The binder covered a long stretch of the surface of an AlpA family phage regulatory protein from Colwelliaceae: a leucine-rich patch formed by the two ends of the chain, an adjoining pair of strands, and a cluster of basic side chains. All structures and binding outcomes here were predicted computationally, and none was measured in an assay.

Target sequence: MTLSLNTPLILVRKKETLTQYGLGRSTFHARINEGLITPAVSLGDRAVAWPAHETQQVIAAMVAGKTKDEIKALVIALVDERQNLLEKL

The starting design, a 63-residue binder with three helices: SPEEERLWRIANPYFIQTISLLRQGDDKLAKELWDQMLEVVKQVVEINPEAADAEDAAAAAKQ

In silico complex, binder last:
């Protein structure tokens, strides 16, 4: 299944997110800590999921050969966008 | 489990609608749908505790 840039905001669980990135848990967490992958969205009670459109944009940047600094900037922008919306809740 | 999958199928539309309403400026209705989504997710965690992850939740809180 292929996601497009016009994919609706859909929350994707950790197992599927790992599959989309092609990463194991350890590398995935390390990249979140480095700011190279967006962190999960909190859904209460420590439940989390990842918005598919953010995952697709980060993957697209990786495929395009963007530098670490460019990917970090993208991740910052994506997190800022979600926070501007979610803070209204 | 089939019940967990059913609950996630319910939660996702609530999330999508919440985001759409926030973008339209209808914050009050967005919050109502978000609260309904949180209730569905609570049921998911009751069925499958692995849906909760302390490391990922901690990273999410740092935003």
């Amino acid at each position: 299944m292929t996601l497009s840039l016009n994919t609706p905001l859909i929350l994707v669980r950790k197992k599927e997110t790992l599959t989309q990135y092609g990463l194991g848990r350890s590398t995935f967490h390390a990249r979140i800590n480095e700011g190279l992958i967006t962190p999960a969205v909190s859904l209460g009670d420590r439940a989390v999921a990842w918005p598919a459109h953010e995952t697709q944009q980060v993957i697209a940047a990786m495929v395009a050969g963007k530098t670490k600094d460019e990917i970090k900037a993208l991740v910052i922008a994506l997190v800022d966008e979600r926070q501007n919306l979610l803070e209204k809740l | 489990s089939p019940e967990e999958e059913r609950l996630w199928r319910i939660a996702n539309p609530y999330f999508i609608q919440t985001i759409s309403l926030l973008r339209q400026g209808d914050d009050k209705l967005a919050k109502e749908l978000w609260d309904q989504m949180l209730e569905v997710v609570k049921q998911v965690v009751e069925i499958n505790p692995e849906a909760a992850d302390a490391e990922d939740a901690a990273a999410a809180a740092k935003q």

Each design was made from the running best and compared with it. Mutations always refer to the binder.

The first design, D53->E, lengthened a loop aspartate that formed salt bridges with target K14 and R25 and a backbone hydrogen bond with R46. The predicted call was flat binding, and the starting design stayed. Glutamate gave up the R25 bridge but kept the K14 and R46 bonds and leaned on target V48, so either acid seemed to serve.

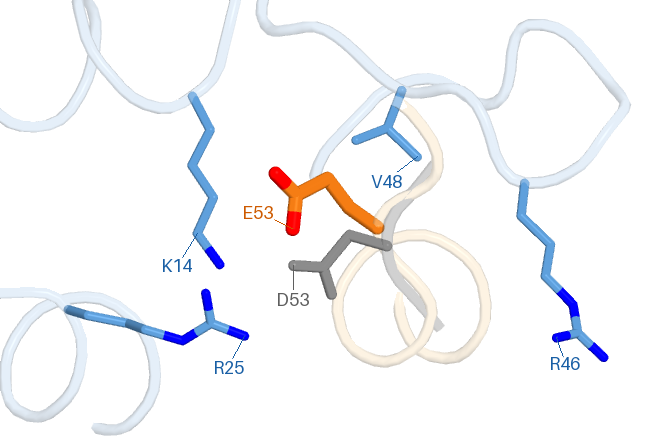
D53->E with target K14, R25, R46 and V48; close-ups show the old side chain in gray, the new in orange and the target in blue. These views use one predicted model apiece and draw its polar contacts as dashes; the text counts only contacts that most of the models share.

A30->L + A52->S changed a second-helix alanine that grazed target L89 and a loop alanine resting against target R46. The predicted interface was far less stable, and both were dropped. No reliable bound arrangement emerged. Leucine may have crowded its surroundings, but neither mutation was tested alone.

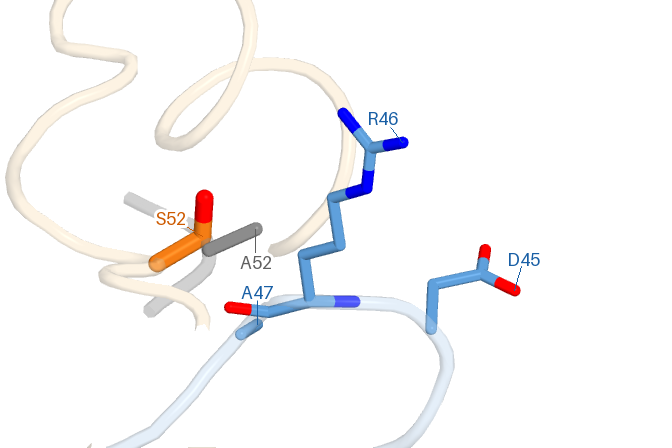
A52->S with target D45, R46 and A47.

In L22->E + M37->F, the original leucine lay against target L85, K88 and L89, and the methionine against target L43. The variant was predicted to perform far worse than the running best and could not be placed with confidence. Burying a charge among leucines is costly, and a rigid ring may have fitted poorly near L43; either could have been responsible.

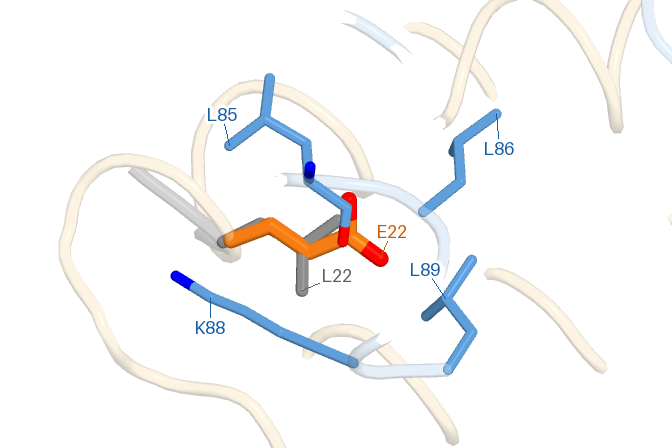
L22->E, laid onto the earlier design's pose, with target L85, L86, K88 and L89.

F15->D + K31->A + A57->V replaced a ring touching target L9 and L11, a lysine hydrogen-bonded to the target's L89 backbone, and an alanine against target R46. With these introduced, the binder became far weaker in the prediction and was set aside. Its placement was again uncertain. Aspartate on a hydrophobic patch was a natural suspect, though its effect was not isolated.

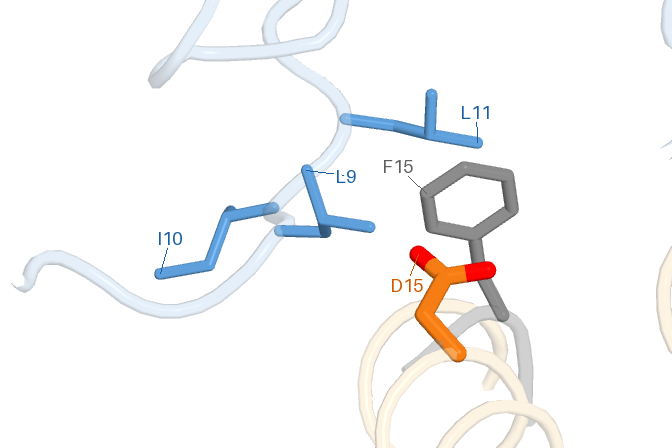
F15->D, laid onto the earlier design's pose, with target L9, I10 and L11.

Next came R23->Q + E55->D + A59->D. The arginine touched target L85, the glutamate hydrogen-bonded to H29, and the alanine brushed I32 and P39. The combination was computed to be affinity-neutral and was not kept. Binder Q23 still met L85, the shorter D55 lost the hydrogen bond, and D59 settled against target I32. These positions seemed forgiving, unless gains and losses cancelled.

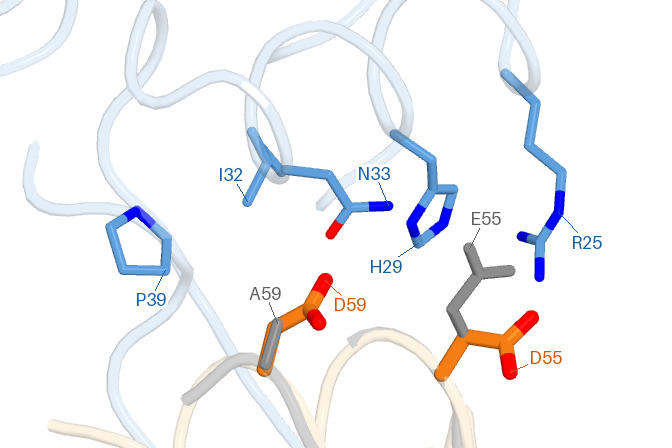
A59->D and E55->D with target R25, H29, I32, N33 and P39.

D53->G removed the side chain that bridged to target K14 and R25. Predicted affinity was lower than that of the running best. Glycine only skimmed target R46, and binder Q63 lost its backbone hydrogen bond to target Q83. Unlike glutamate, glycine offered the basic cluster no charge, and it probably loosened the loop too.

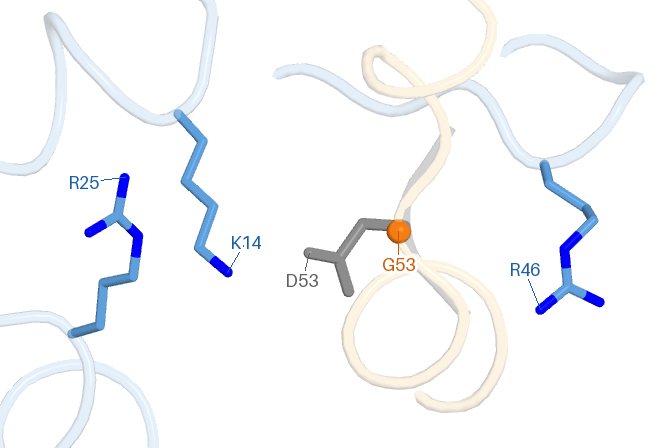
D53->G with target K14, R25 and R46.

W34->R + A52->Y + A59->R altered a tryptophan lying on target L86 and L89, along with the alanines near R46 and near I32 and P39. The computed call was level binding, so the running best stood. Binder R34 hydrogen-bonded to the target's L89 backbone, and Y52 to target R13. However, binder R59 came near the like charges of K14 and R25, and D53 lost its bonds to K14 and R46. The new bonds may have offset those costs.

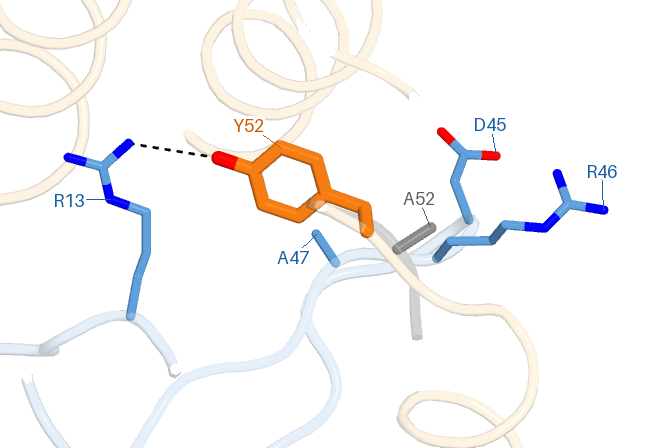
A52->Y with target R13, D45, R46 and A47.

F15->Y + M37->L revisited the ring on target L9 and L11 and the methionine on target L43. The modelled interface was far more stable, and this became the running best. Tyrosine kept both leucine contacts, while binder L37 drew back from L43 and binder W34 reached it. Perhaps the shorter leucine made room for the tryptophan, but the credit could not be divided, and these modest shifts hardly explained so large a gain.

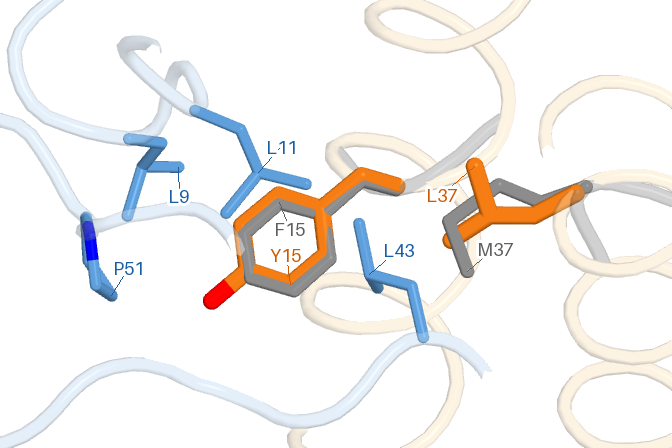
F15->Y and M37->L with target L9, L11, L43 and P51.

K42->E reversed the charge of a second-helix lysine at the edge of target D45. The variant performed worse than the running best in the prediction. Glutamate formed a salt bridge with target R46, but binder A52 lost contact with that arginine, N12 with target L11, and W34 with L86. Despite some new packing, the bridge may have pulled the interface out of a better fit.

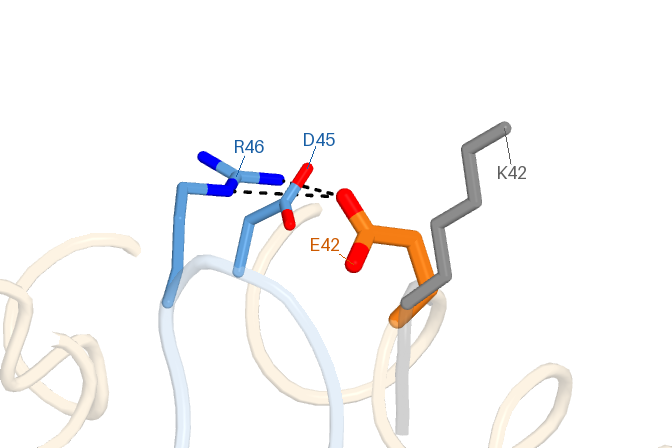
K42->E with target D45 and R46.

A54->L + A57->D enlarged two third-helix alanines that both lay against target R46. The result was a far weaker predicted binder. Binder L54 stayed on R46, whereas D57 bonded to target K14 and H29, and D53 lost its salt bridges. Those were binder D56's partners in the starting design, suggesting that the helix had shifted unfavorably.

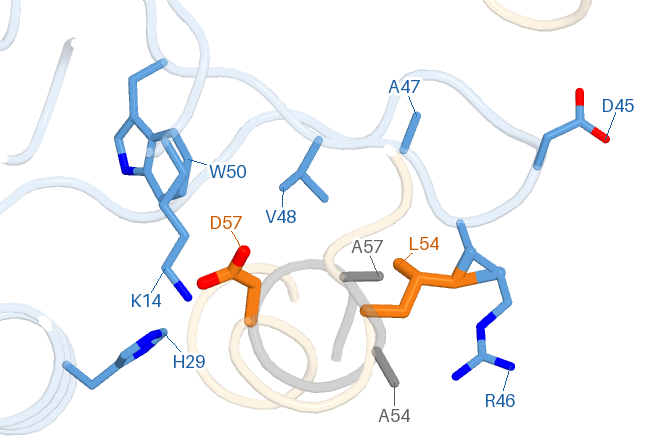
A57->D and A54->L with target K14, H29, D45, R46, A47, V48 and W50, the old binder laid onto the new pose.

L38->I reshaped a second-helix side chain touching target L43. It was modelled as affinity-neutral and was not adopted. Isoleucine preserved the contact, although binder E55 lost a salt bridge with target R25. Apparently either hydrophobic shape could cover L43.

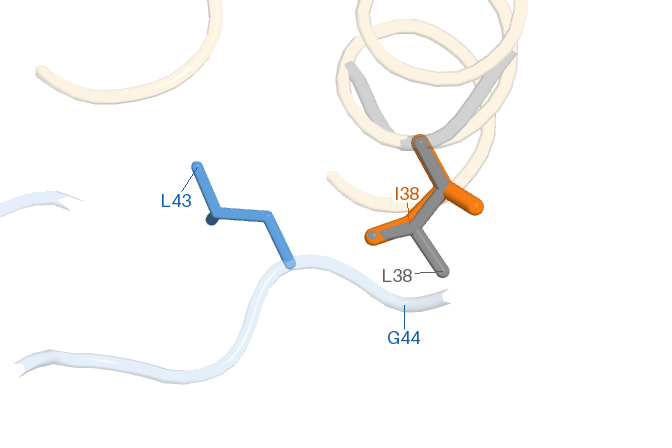
L38->I with target L43 and G44.

I16->A trimmed a first-helix residue that contacted target L9 and I10. Computed affinity was higher, making this the running best. Alanine retained only L9, and binder W8 lost contact with target A49. The contacts did not explain the gain; alanine's preference for helices, or relief of crowding, might have contributed.

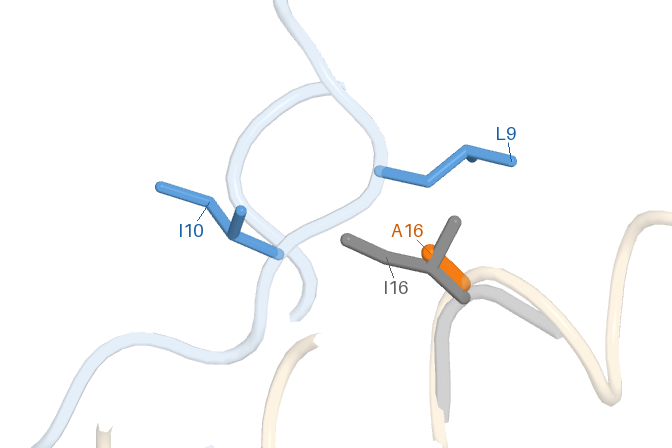
I16->A with target L9 and I10.

A60->L enlarged a third-helix alanine that lightly touched target P39, A40 and S42. The predicted call was that binding went down. Leucine pressed against A40 and S42, while distant binder N12 lost its packing with target L11. Extra bulk here may have levered the binder slightly out of place.

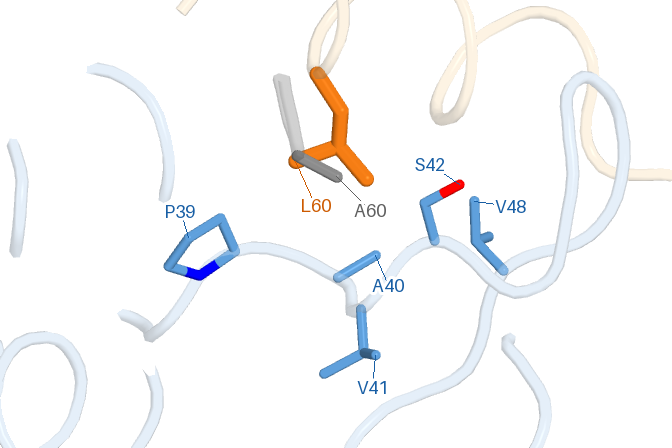
A60->L with target P39, A40, V41, S42 and V48.

P2->E changed a residue at the start of the first helix with no lasting target contact. The modelled interface was about as stable as before, and proline stayed. Glutamate found no partner either, which probably explained the indifference.

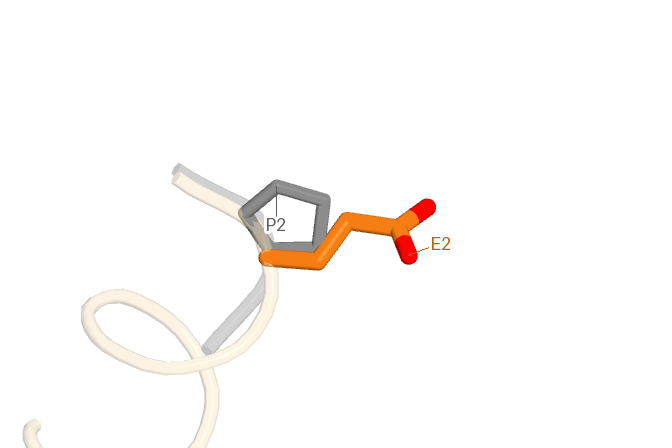
P2->E, with no target residue close enough to draw.

K42->E, at the lysine bordering target D45, was then tried with A16 in place. It was predicted to perform worse than the running best. The bridge to target R46 reappeared, binder N12 and A52 lost the same contacts, and D53 lost its bridge to target R25. The repetition strengthened the inference that this charge pair cost more than it supplied.

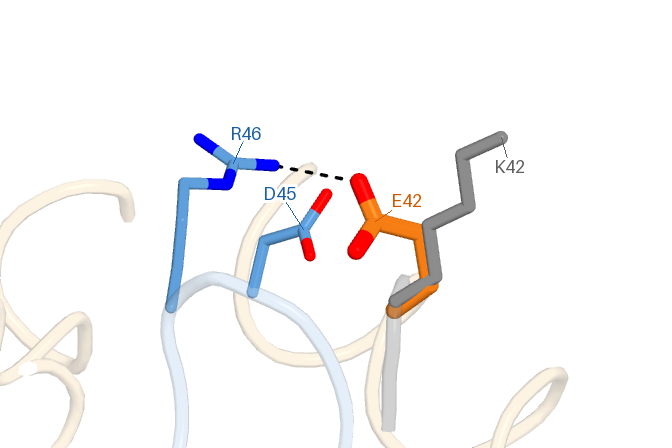
K42->E with target D45 and R46.

I19->Y put a ring where a first-helix isoleucine touched target L9. Once it was introduced, the binder was expected to bind more weakly. Tyrosine kept L9 and also reached target H53 and L85, and binder R23 gained a salt bridge with target E81. These added contacts did not account for the decline, though the large, polar-tipped ring may have strained a snug site.

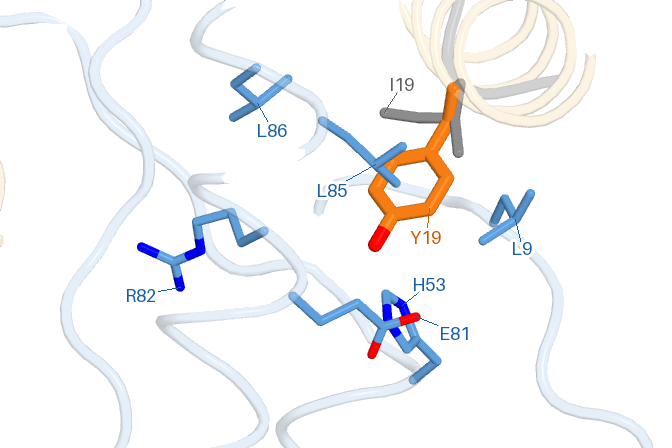
I19->Y with target L9, H53, E81, R82, L85 and L86.

R23->E + A60->K changed the arginine on target L85 and the alanine beside P39, A40 and S42. The pair was computed to reduce affinity. Binder E23 still touched L85, and K60 hydrogen-bonded to the target's A40 backbone. Binder W8 gained contacts, but N12 and W34 lost packing with target L11 and L86. Bulk at position 60 may again have hurt, as might an acid near target E81.

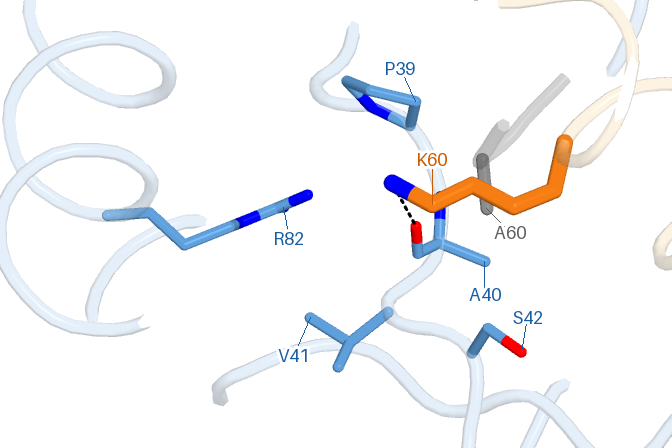
A60->K with target P39, A40, V41, S42 and R82.

R23->M + V45->I + A54->P replaced the arginine on target L85, a second-helix valine grazing target A47, and an alanine against target R46. Predicted affinity was higher than that of the running best, and all three were kept. Binder M23 turned to target L3 and S4, I45 lay against target D45 and A47, and P54 stayed on R46. Salt bridges from binder E4 to target R13 and binder D53 to target R25 disappeared. Better nonpolar packing, or proline steadying the start of the third helix, may have outweighed them, though no mutation was tested separately.

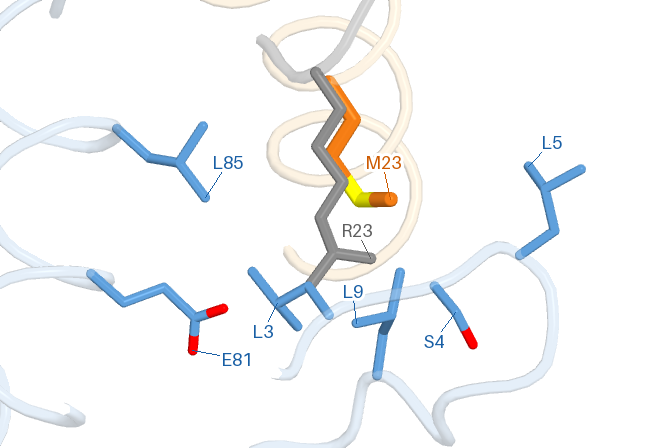
R23->M with target L3, S4, L5, L9, E81 and L85.

That design was the best overall, with a confidently modelled interface and far better predicted binding than the start. It carried F15->Y + I16->A + R23->M + M37->L + V45->I + A54->P.

Final sequence: SPEEERLWRIANPYYAQTISLLMQGDDKLAKELWDQLLEVVKQVIEINPEAADPEDAAAAAKQ

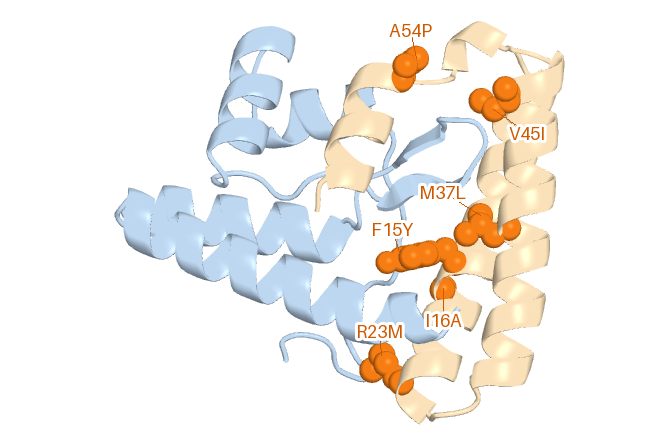
The final complex, with the target pale blue, the binder pale orange and side chains that differ from the start as orange spheres.

For this target, the predictions favored a largely nonpolar face with well-placed acids beside it. Binder Y15, a small A16 and an aliphatic I19 covered the target's L9 to L11 stretch, where N12 added a backbone hydrogen bond. Binder L22 and W34 met the target's C-terminal leucines, while W8, W34, V41 and either leucine or isoleucine at 38 surrounded target L43. The favored combinations also included binder L37, M23, I45 and P54. Facing target K14, the predictions preferred an acid at binder position 53, accompanied by D56, while binder E5 paired with target R13.

They disfavored glycine at binder position 53, glutamate at 42, tyrosine at 19 and bulk at 60. Acids at 15, 22 or 57 were also suspect, though seen only alongside other mutations. An extra contact or salt bridge was not enough to improve predicted binding, and seemed worth having only when the rest of the interface still fitted.